# Nanobody substitutions around a lysine of a Bacteroidota ATPase

A lysine in a loop of the target, an ATPase from Bacteroidota, met three kinds of side chain on the starting nanobody: acidic, basic and hydrophobic. The structures and binding effects described here are a prediction model's plausible guesses, and none was measured.

Target sequence: MKKYILSLLTVVALTLNSTAQSKITETSIEVDGLCGMCKQRIENAAYLPGVKKVNWDKETHQLDLVFRNDKVSKKDIIASINTAGHDVKGAIASDEQYANIHGCCRYRDEGLRANNGLGDALCNKEKK

Starting nanobody, numbered sequentially along the chain: EVQLVESGGGLVQPGGSLRLSCAASGFPLESYAMYWVRQAPGKGLEWVSEISGALAKTKYPQSVRGRFTISRDNAKNTLYLQMNSLRPEDTAVYYCAKLDPYSLNRNILDALDVRGQGTLVTVSS

Predicted complex (target, then binder):
């Protein structure tokens, strides 16, 4: 009698551990931006409650995310990035949201995209 | 109501050119990543071009790079595919598709919203 009860609890514990591993999502999304100020804005916007890791790379435009999918969704993270004024591939910020970012961060401007060094230089000037 | 209507397909000789159109309604094209995909007879879907949202960045698989060009006209809300140097293996039904940016699918084809009837391109001598 007591041996079977312990076996059942062990089996249940193993199955619960398997389902707990599915609560973590690791993904990468493409987010437009130019510079270190963009990196700060994107990462701050993406770092909602339940997000464990954020890293946006200004050269590749890839935002690496690790998050608790039972606490926050990819859609919530993307919406927050859009609200901060940054386009995500397939889900762009509104013109009003985009217009509120610093001029040096205007990643929709082809001239600034073509010269990343110009964007960094302008952002350093605007920090002053 | 979201709609995608493809047109411009037809019969063309090898080495010829065609321009496909995709009239979009119910959403502004520049807000989404858009794709051209194709399905050859007896085959699965294959993506052949991508244009990103506001930045209009383009990508192509090696099989069509240098021959196909994706573009859009935001005022007409219309997506285009210019196909040059066509080959018999380009024979397929061509569809335009909108990316679901919220999909967790790693395969891009499973994250695409294919809605239209497509347009048939036949490349034959």
């Amino acid at each position: 009698m007591k041996k079977y009860i312990l076996s059942l609890l062990t089996v249940v514990a193993l199955t619960l551990n398997s389902t707990a591993q599915s609560k973590i999502t690791e993904t990468s999304i493409e987010v437009d931006g130019l510079c270190g100020m963009c990196k700060q804005r994107i990462e701050n916007a993406a770092y909602l409650p339940g997000v464990k890791k954020v890293n946006w790379d200004k050269e590749t435009h890839q935002l690496d995310l690790v998050f608790r999918n039972d606490k926050v969704s990819k859609k919530d993270i993307i919406a927050s990035i859009n609200t901060a004024g940054h386009d995500v591939k397939g889900a762009i910020a509104s013109d009003e949201q985009y217009a509120n970012i610093h001029g040096c961060c205007r990643y929709r401007d082809e001239g600034l995209r073509a010269n990343n060094g110009l964007g960094d230089a302008l952002c350093n000037k605007e920090k002053k | 109501e979201v709609q995608l209507v493809e047109s411009g397909g037809g019969l063309v000789q090898p080495g010829g050119s065609l321009r496909l159109s995709c009239a979009a309604s119910g959403f502004p094209l520049e807000s989404y990543a858009m794709y051209w995909v194709r399905q050859a007879p007896g085959k699965g879907l294959e993506w052949v071009s991508e244009i990103s949202g506001a930045l209009a960045k383009t990508k192509y698989p090696q099989s069509v790079r240098g021959r196909f060009t994706i573009s859009r006209d935001n005022a007409k809300n219309t997506l285009y595919l210019q196909m040059n140097s066509l080959r018999p293996e380009d024979t397929a039904v061509y569809y335009c598709a909108k990316l679901d940016p919220y999909s967790l699918n790693r395969n891009i084809l499973d994250a695409l919203d294919v809605r239209g009837q497509g347009t048939l391109v036949t490349v034959s001598s």

That lysine, target Lys89, formed a salt bridge with binder Glu50, rested against Leu99 and lay near Lys59. Elsewhere, CDR2 met the target's Glu30, Asp32, Ile92, Arg108 and Arg113, while CDR1 reached its Ile92. CDR3 spanned the target's loop at Gly90 and Ala91, its helix at Lys74, Lys75 and Ile78, and its strand at Glu26.

## Trial 1: Tyr35 to Trp, Tyr102 to Phe

With Tyr35 changed to Trp and Tyr102 to Phe, predicted affinity fell far below the start. Tyr35 in CDR1 had grazed target Lys89, and Tyr102 in CDR3 had leaned on target Lys75 and Ile78. The variant had no reliable placement, so added bulk and a lost hydroxyl both remained suspects.

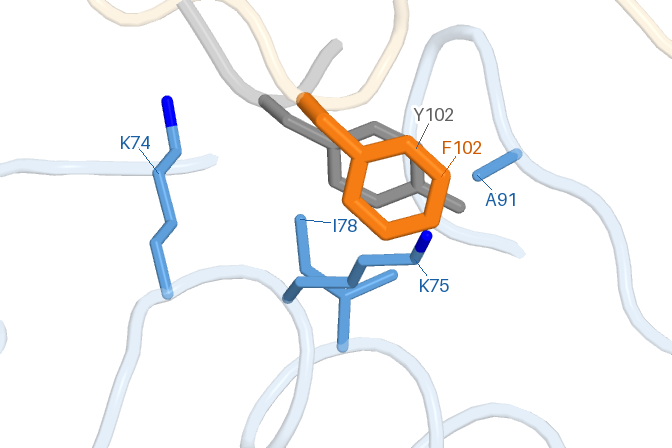
Tyr102 (gray) to Phe (orange), overlaid on the earlier pose, with target Lys74, Lys75 and Ile78 in blue. Each close-up shows one of several predicted models, with close polar atoms joined by dashes; only those that persist from model to model count as bonds in the text.

## Trial 2: Ala54 to Arg, Pro101 to Ile

Substituting Ala54 to Arg and Pro101 to Ile was predicted to be severely damaging. Ala54 in CDR2 had touched target Ile92 and Arg108, where another arginine might be repelled. Pro101 had covered target Gly90 and Ala91 and made a backbone hydrogen bond to Lys74, a geometry its ring may have maintained.

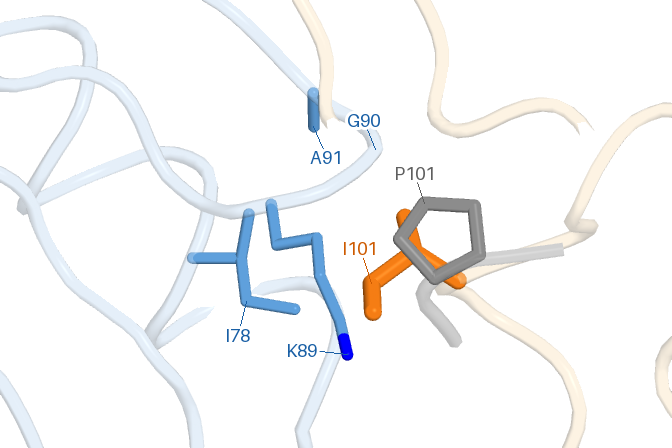
Pro101 to Ile, beside target Gly90 and Ala91.

## Trial 3: Tyr102 to Met

Tyr102 to Met alone was predicted to weaken binding greatly. No dependable complex emerged, suggesting that a flexible chain could not replace the phenol ring against target Lys75 and Ile78.

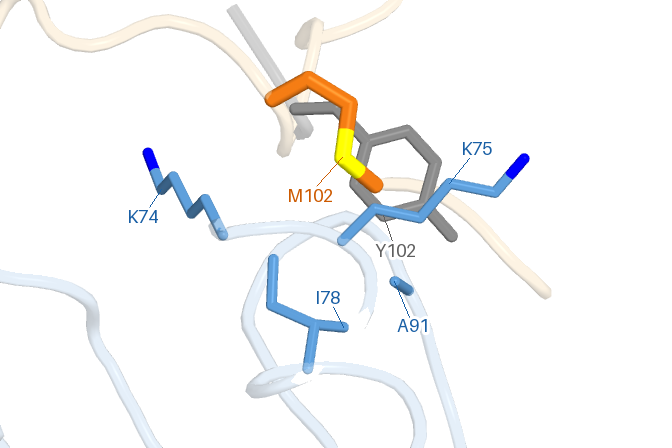
Tyr102 to Met, with target Lys75 and Ile78.

## Trial 4: Tyr35 to Glu, Leu104 to Trp

The variant carrying Tyr35 to Glu and Leu104 to Trp was expected to be a much weaker binder. An acid near target Lys89 might seem attractive, but it cost an aromatic ring. Alternatively, tryptophan may have overfilled the space where Leu104 had met target Lys74.

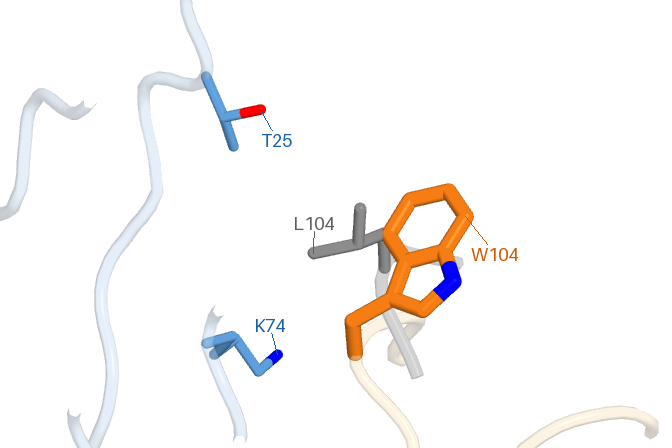
Leu104 to Trp, near target Thr25 and Lys74.

## Trial 5: Leu99 to Ile, Tyr102 to Asn

Predicted affinity dropped steeply with Leu99 to Ile and Tyr102 to Asn. Branching nearer the backbone could have spoiled the fit against target Lys89, while a small amide probably offered target Ile78 little hydrophobic surface.

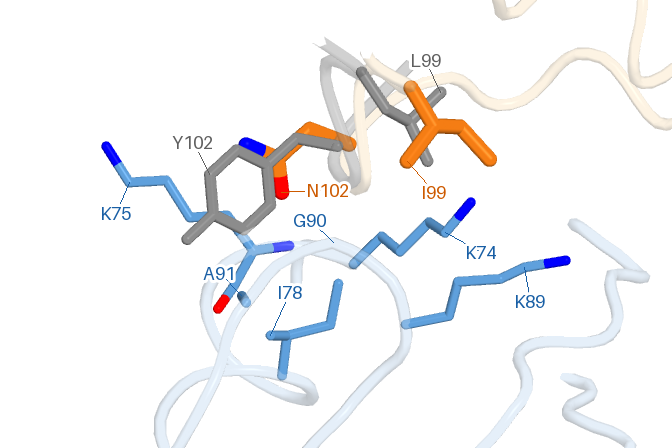
Leu99 to Ile and Tyr102 to Asn, with target Lys75, Ile78 and Lys89.

## Trial 6: Leu55 to Val, Leu99 to Lys

Together, Leu55 to Val and Leu99 to Lys were predicted to be very damaging. Leu55 had reached target Asp32, Arg108 and Arg113, perhaps too far for valine. The new lysine would also have put a like charge beside target Lys89.

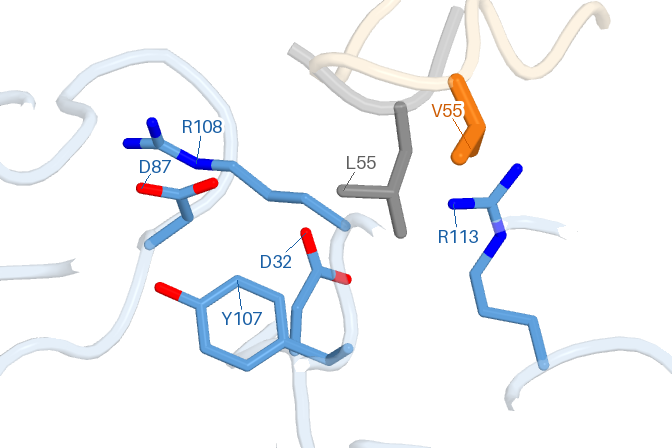
Leu55 to Val, on the earlier pose, with target Asp32, Arg108 and Arg113.

## Trial 7: Ala33 to Ile, Leu104 to Gln

With Ala33 to Ile and Leu104 to Gln, the nanobody was predicted to bind far more weakly. Ala33 in CDR1 had brushed target Lys89 and Gly90, possibly with little room to spare. Polar glutamine may have been a poor partner for the hydrocarbon stem of target Lys74.

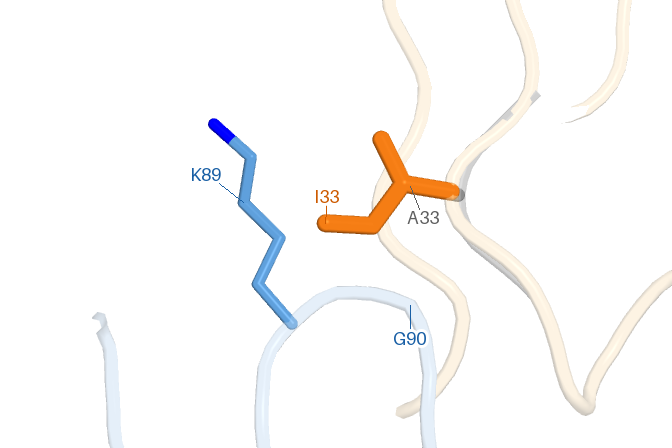
Ala33 to Ile, on the earlier pose, facing target Lys89 and Gly90.

## Trial 8: Ser31 to Trp

Ser31 to Trp was predicted to be tolerated, without gain, and was not kept. Both side chains rested on target Ile92, suggesting that this part of CDR1 had room for bulk but little use for it.

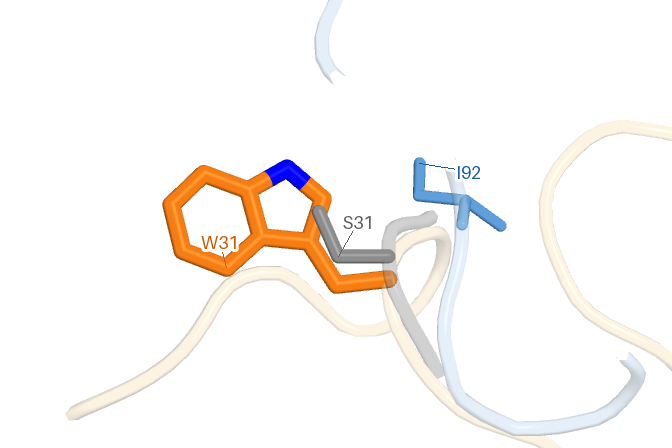
Ser31 to Trp, beside target Ile92.

## Trial 9: Ala33 to Leu, Ala54 to Glu

Changing Ala33 to Leu and Ala54 to Glu sharply lowered predicted affinity. Glutamate could in principle have paired with target Arg108, but no trustworthy pose supported that. Either larger side chain may have crowded the target loops that the alanines had approached.

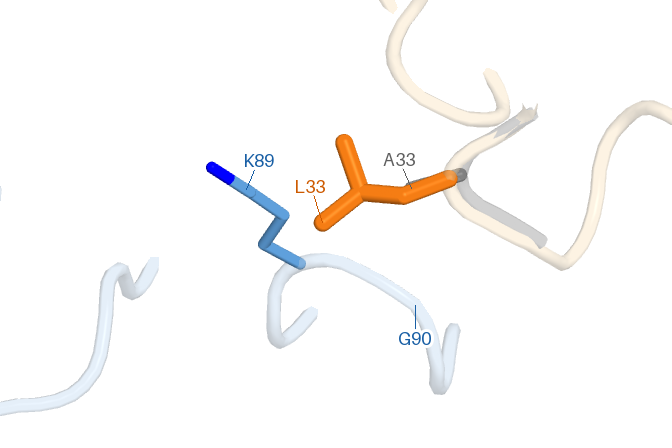
Ala33 to Leu, on the earlier pose, near target Lys89 and Gly90.

## Trial 10: Glu30 to Ser, Ser31 to Asn

Binder Glu30 to Ser with Ser31 to Asn was predicted to strengthen binding, and this variant replaced the start as the running best. Position 30 still skimmed target Ile92 and position 31 still lay against it, so the contacts did not explain the gain.

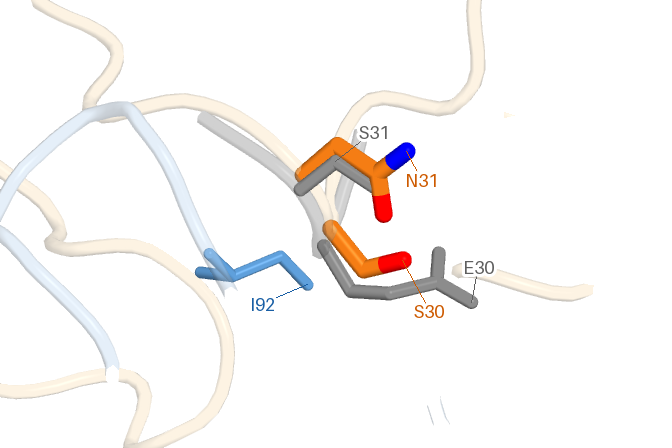
Binder Glu30 to Ser and Ser31 to Asn, with target Ile92.

## Trial 11: Glu50 to Tyr, Lys57 to Ala

After Glu50 to Tyr and Lys57 to Ala, predicted affinity fell far below the running best. Both CDR2 residues had made salt bridges, Glu50 to target Lys89 and Lys57 to target Glu30 and Asp32. Lost charge pairing was a likely cause.

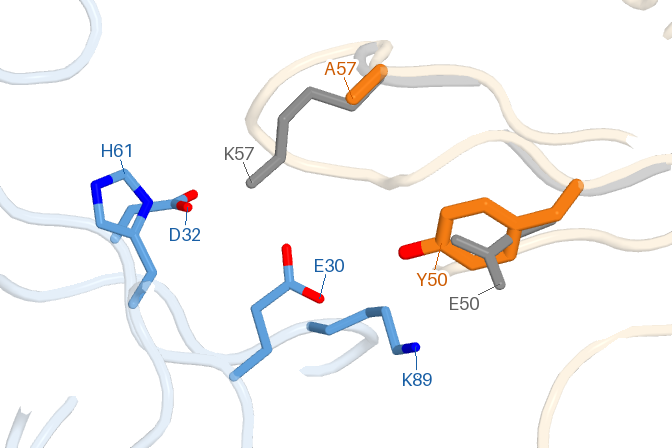
Glu50 to Tyr and Lys57 to Ala, on the earlier pose, with target Glu30, Asp32 and Lys89.

## Trial 12: Lys57 to Asn, Pro101 to Trp

A much weaker binder was expected from Lys57 to Asn plus Pro101 to Trp. Neutral asparagine could not form salt bridges with the target's two acids, and tryptophan may not have fitted over target Gly90 and Ala91.

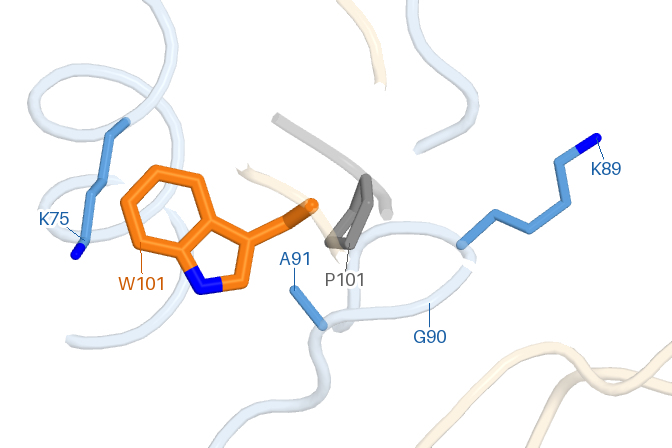
Pro101 to Trp, on the earlier pose, by target Gly90 and Ala91.

## Trial 13: Asn105 to Asp, Arg106 to Pro

Asn105 to Asp and Arg106 to Pro left predicted affinity about level, and neither was carried forward. Position 105 had no persistent target contact before or after. Proline gave up the hydrogen bond from Arg106 to the backbone of target Glu26, which therefore seemed dispensable.

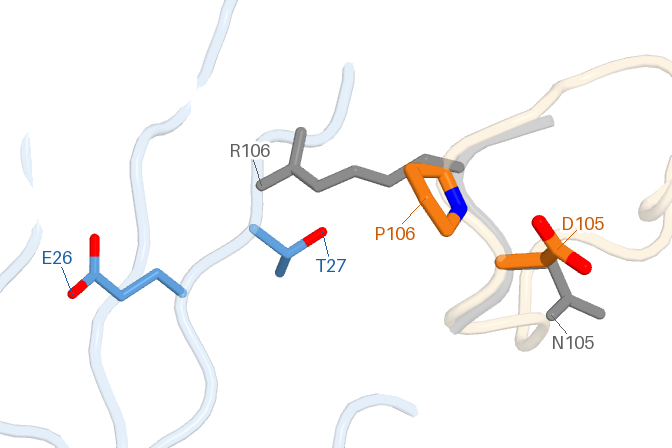
Asn105 to Asp and Arg106 to Pro, with target Glu26 and Thr27.

## Trial 14: Pro101 to Leu, Arg106 to Asn

Combining Pro101 to Leu with Arg106 to Asn was predicted to weaken binding severely. Since the arginine had seemed expendable, suspicion fell on losing proline's fit over target Gly90 and Ala91, although that substitution was not tested alone.

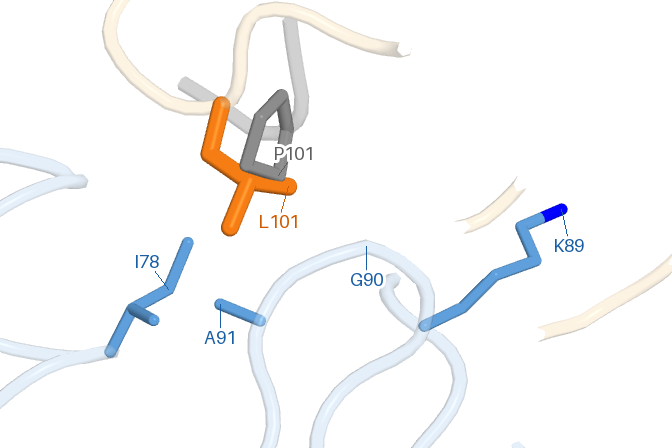
Pro101 to Leu, near target Gly90 and Ala91.

## Trial 15: Tyr32 to Glu

With Tyr32 to Glu, the nanobody was predicted to bind much more tightly and became the running best. Either CDR1 residue only grazed target Gly90. Elsewhere, binder Ser52 settled against target Lys89, while Ala54 lost target Ile92 and Leu55 lost target Asp32. A small repositioning, or longer-range attraction to Lys89, may have helped, but no new salt bridge appeared.

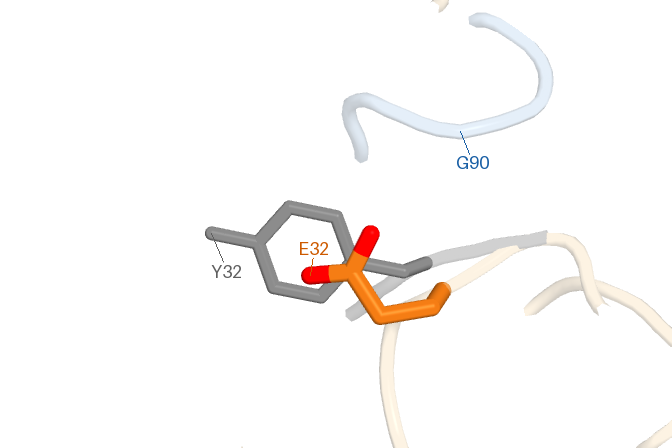
Tyr32 to Glu, beside target Gly90.

## Trial 16: Pro101 to Val, Ser103 to Thr

Pro101 to Val and Ser103 to Thr were predicted to be highly damaging. Both original residues had made backbone hydrogen bonds to target Lys74, and β-branched replacements may have bent CDR3 out of that arrangement.

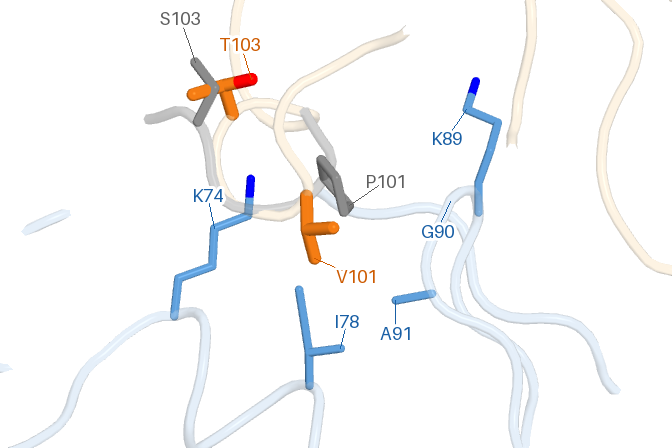
Pro101 to Val and Ser103 to Thr, on the earlier pose, with target Lys74, Gly90 and Ala91.

## Trial 17: Glu50 to Gln, Leu104 to Asn

Glu50 to Gln with Leu104 to Asn brought a large fall in predicted affinity. The salt bridge to target Lys89 became a hydrogen bond, and asparagine merely brushed target Thr25, Phe67 and Lys74, where leucine had sat against Lys74. These losses apparently outweighed a contact gained between binder Ala54 and target Arg108.

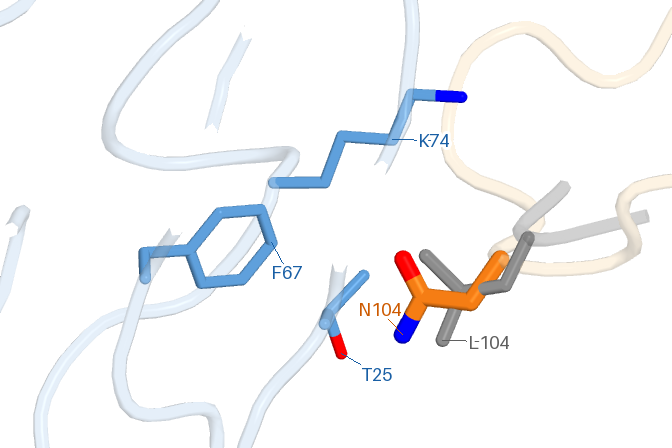
Leu104 to Asn, among target Thr25, Phe67 and Lys74.

## Trial 18: Asn31 to Gly, Leu55 to Ile

Asn31 to Gly and Leu55 to Ile were predicted to be advantageous together, and both were kept. Glycine traded firm contact with target Ile92 for light touches on Gly90, Ala91 and Ile92. Isoleucine retained target Arg108 and Arg113, and binder Ala54 gained contact with Arg108. CDR2 may have seated better, but neither substitution could be credited separately.

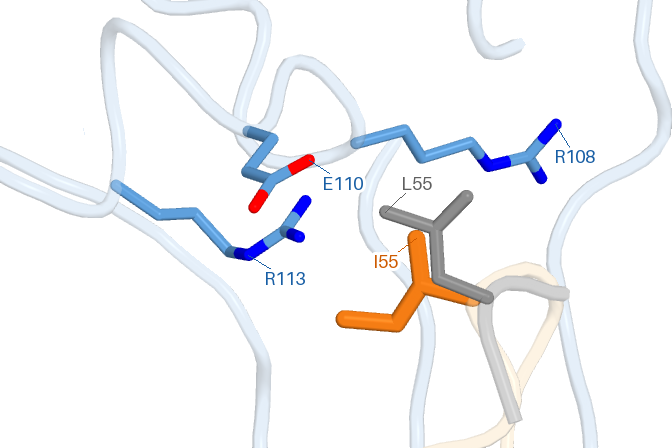
Leu55 to Ile, with target Arg108 and Arg113.

## What this target wants

The best design combined binder Glu30 to Ser, Ser31 to Gly, Tyr32 to Glu and Leu55 to Ile. Its interface was confidently modelled, and it was predicted to bind far more tightly than the start.

Final sequence: EVQLVESGGGLVQPGGSLRLSCAASGFPLSGEAMYWVRQAPGKGLEWVSEISGAIAKTKYPQSVRGRFTISRDNAKNTLYLQMNSLRPEDTAVYYCAKLDPYSLNRNILDALDVRGQGTLVTVSS

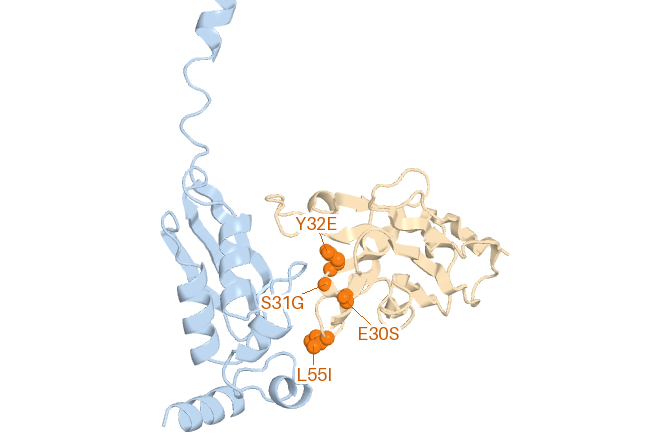
The final complex, with the target pale blue, the binder pale orange and side chains differing from the start as orange spheres.

The predictions favored charge pairing in CDR2: an acid at 50 for target Lys89, and lysine at 57 for target Glu30 and Asp32, alongside the untested binder Lys59. They favored aliphatic side chains at 55, 99 and 104 against the target's arginines and lysines, tyrosine at 102 on its helix, and Pro101 and Ser103 for backbone bonds to its Lys74. In CDR1, glutamate at 32 gave the clearest single gain.

Binder positions 31, 105 and 106 appeared permissive. The predictions argued against enlarging Ala33 or Ala54, replacing Pro101 or Tyr102, or neutralizing the salt bridges, though all of these warnings except that for Tyr102 rested on paired substitutions.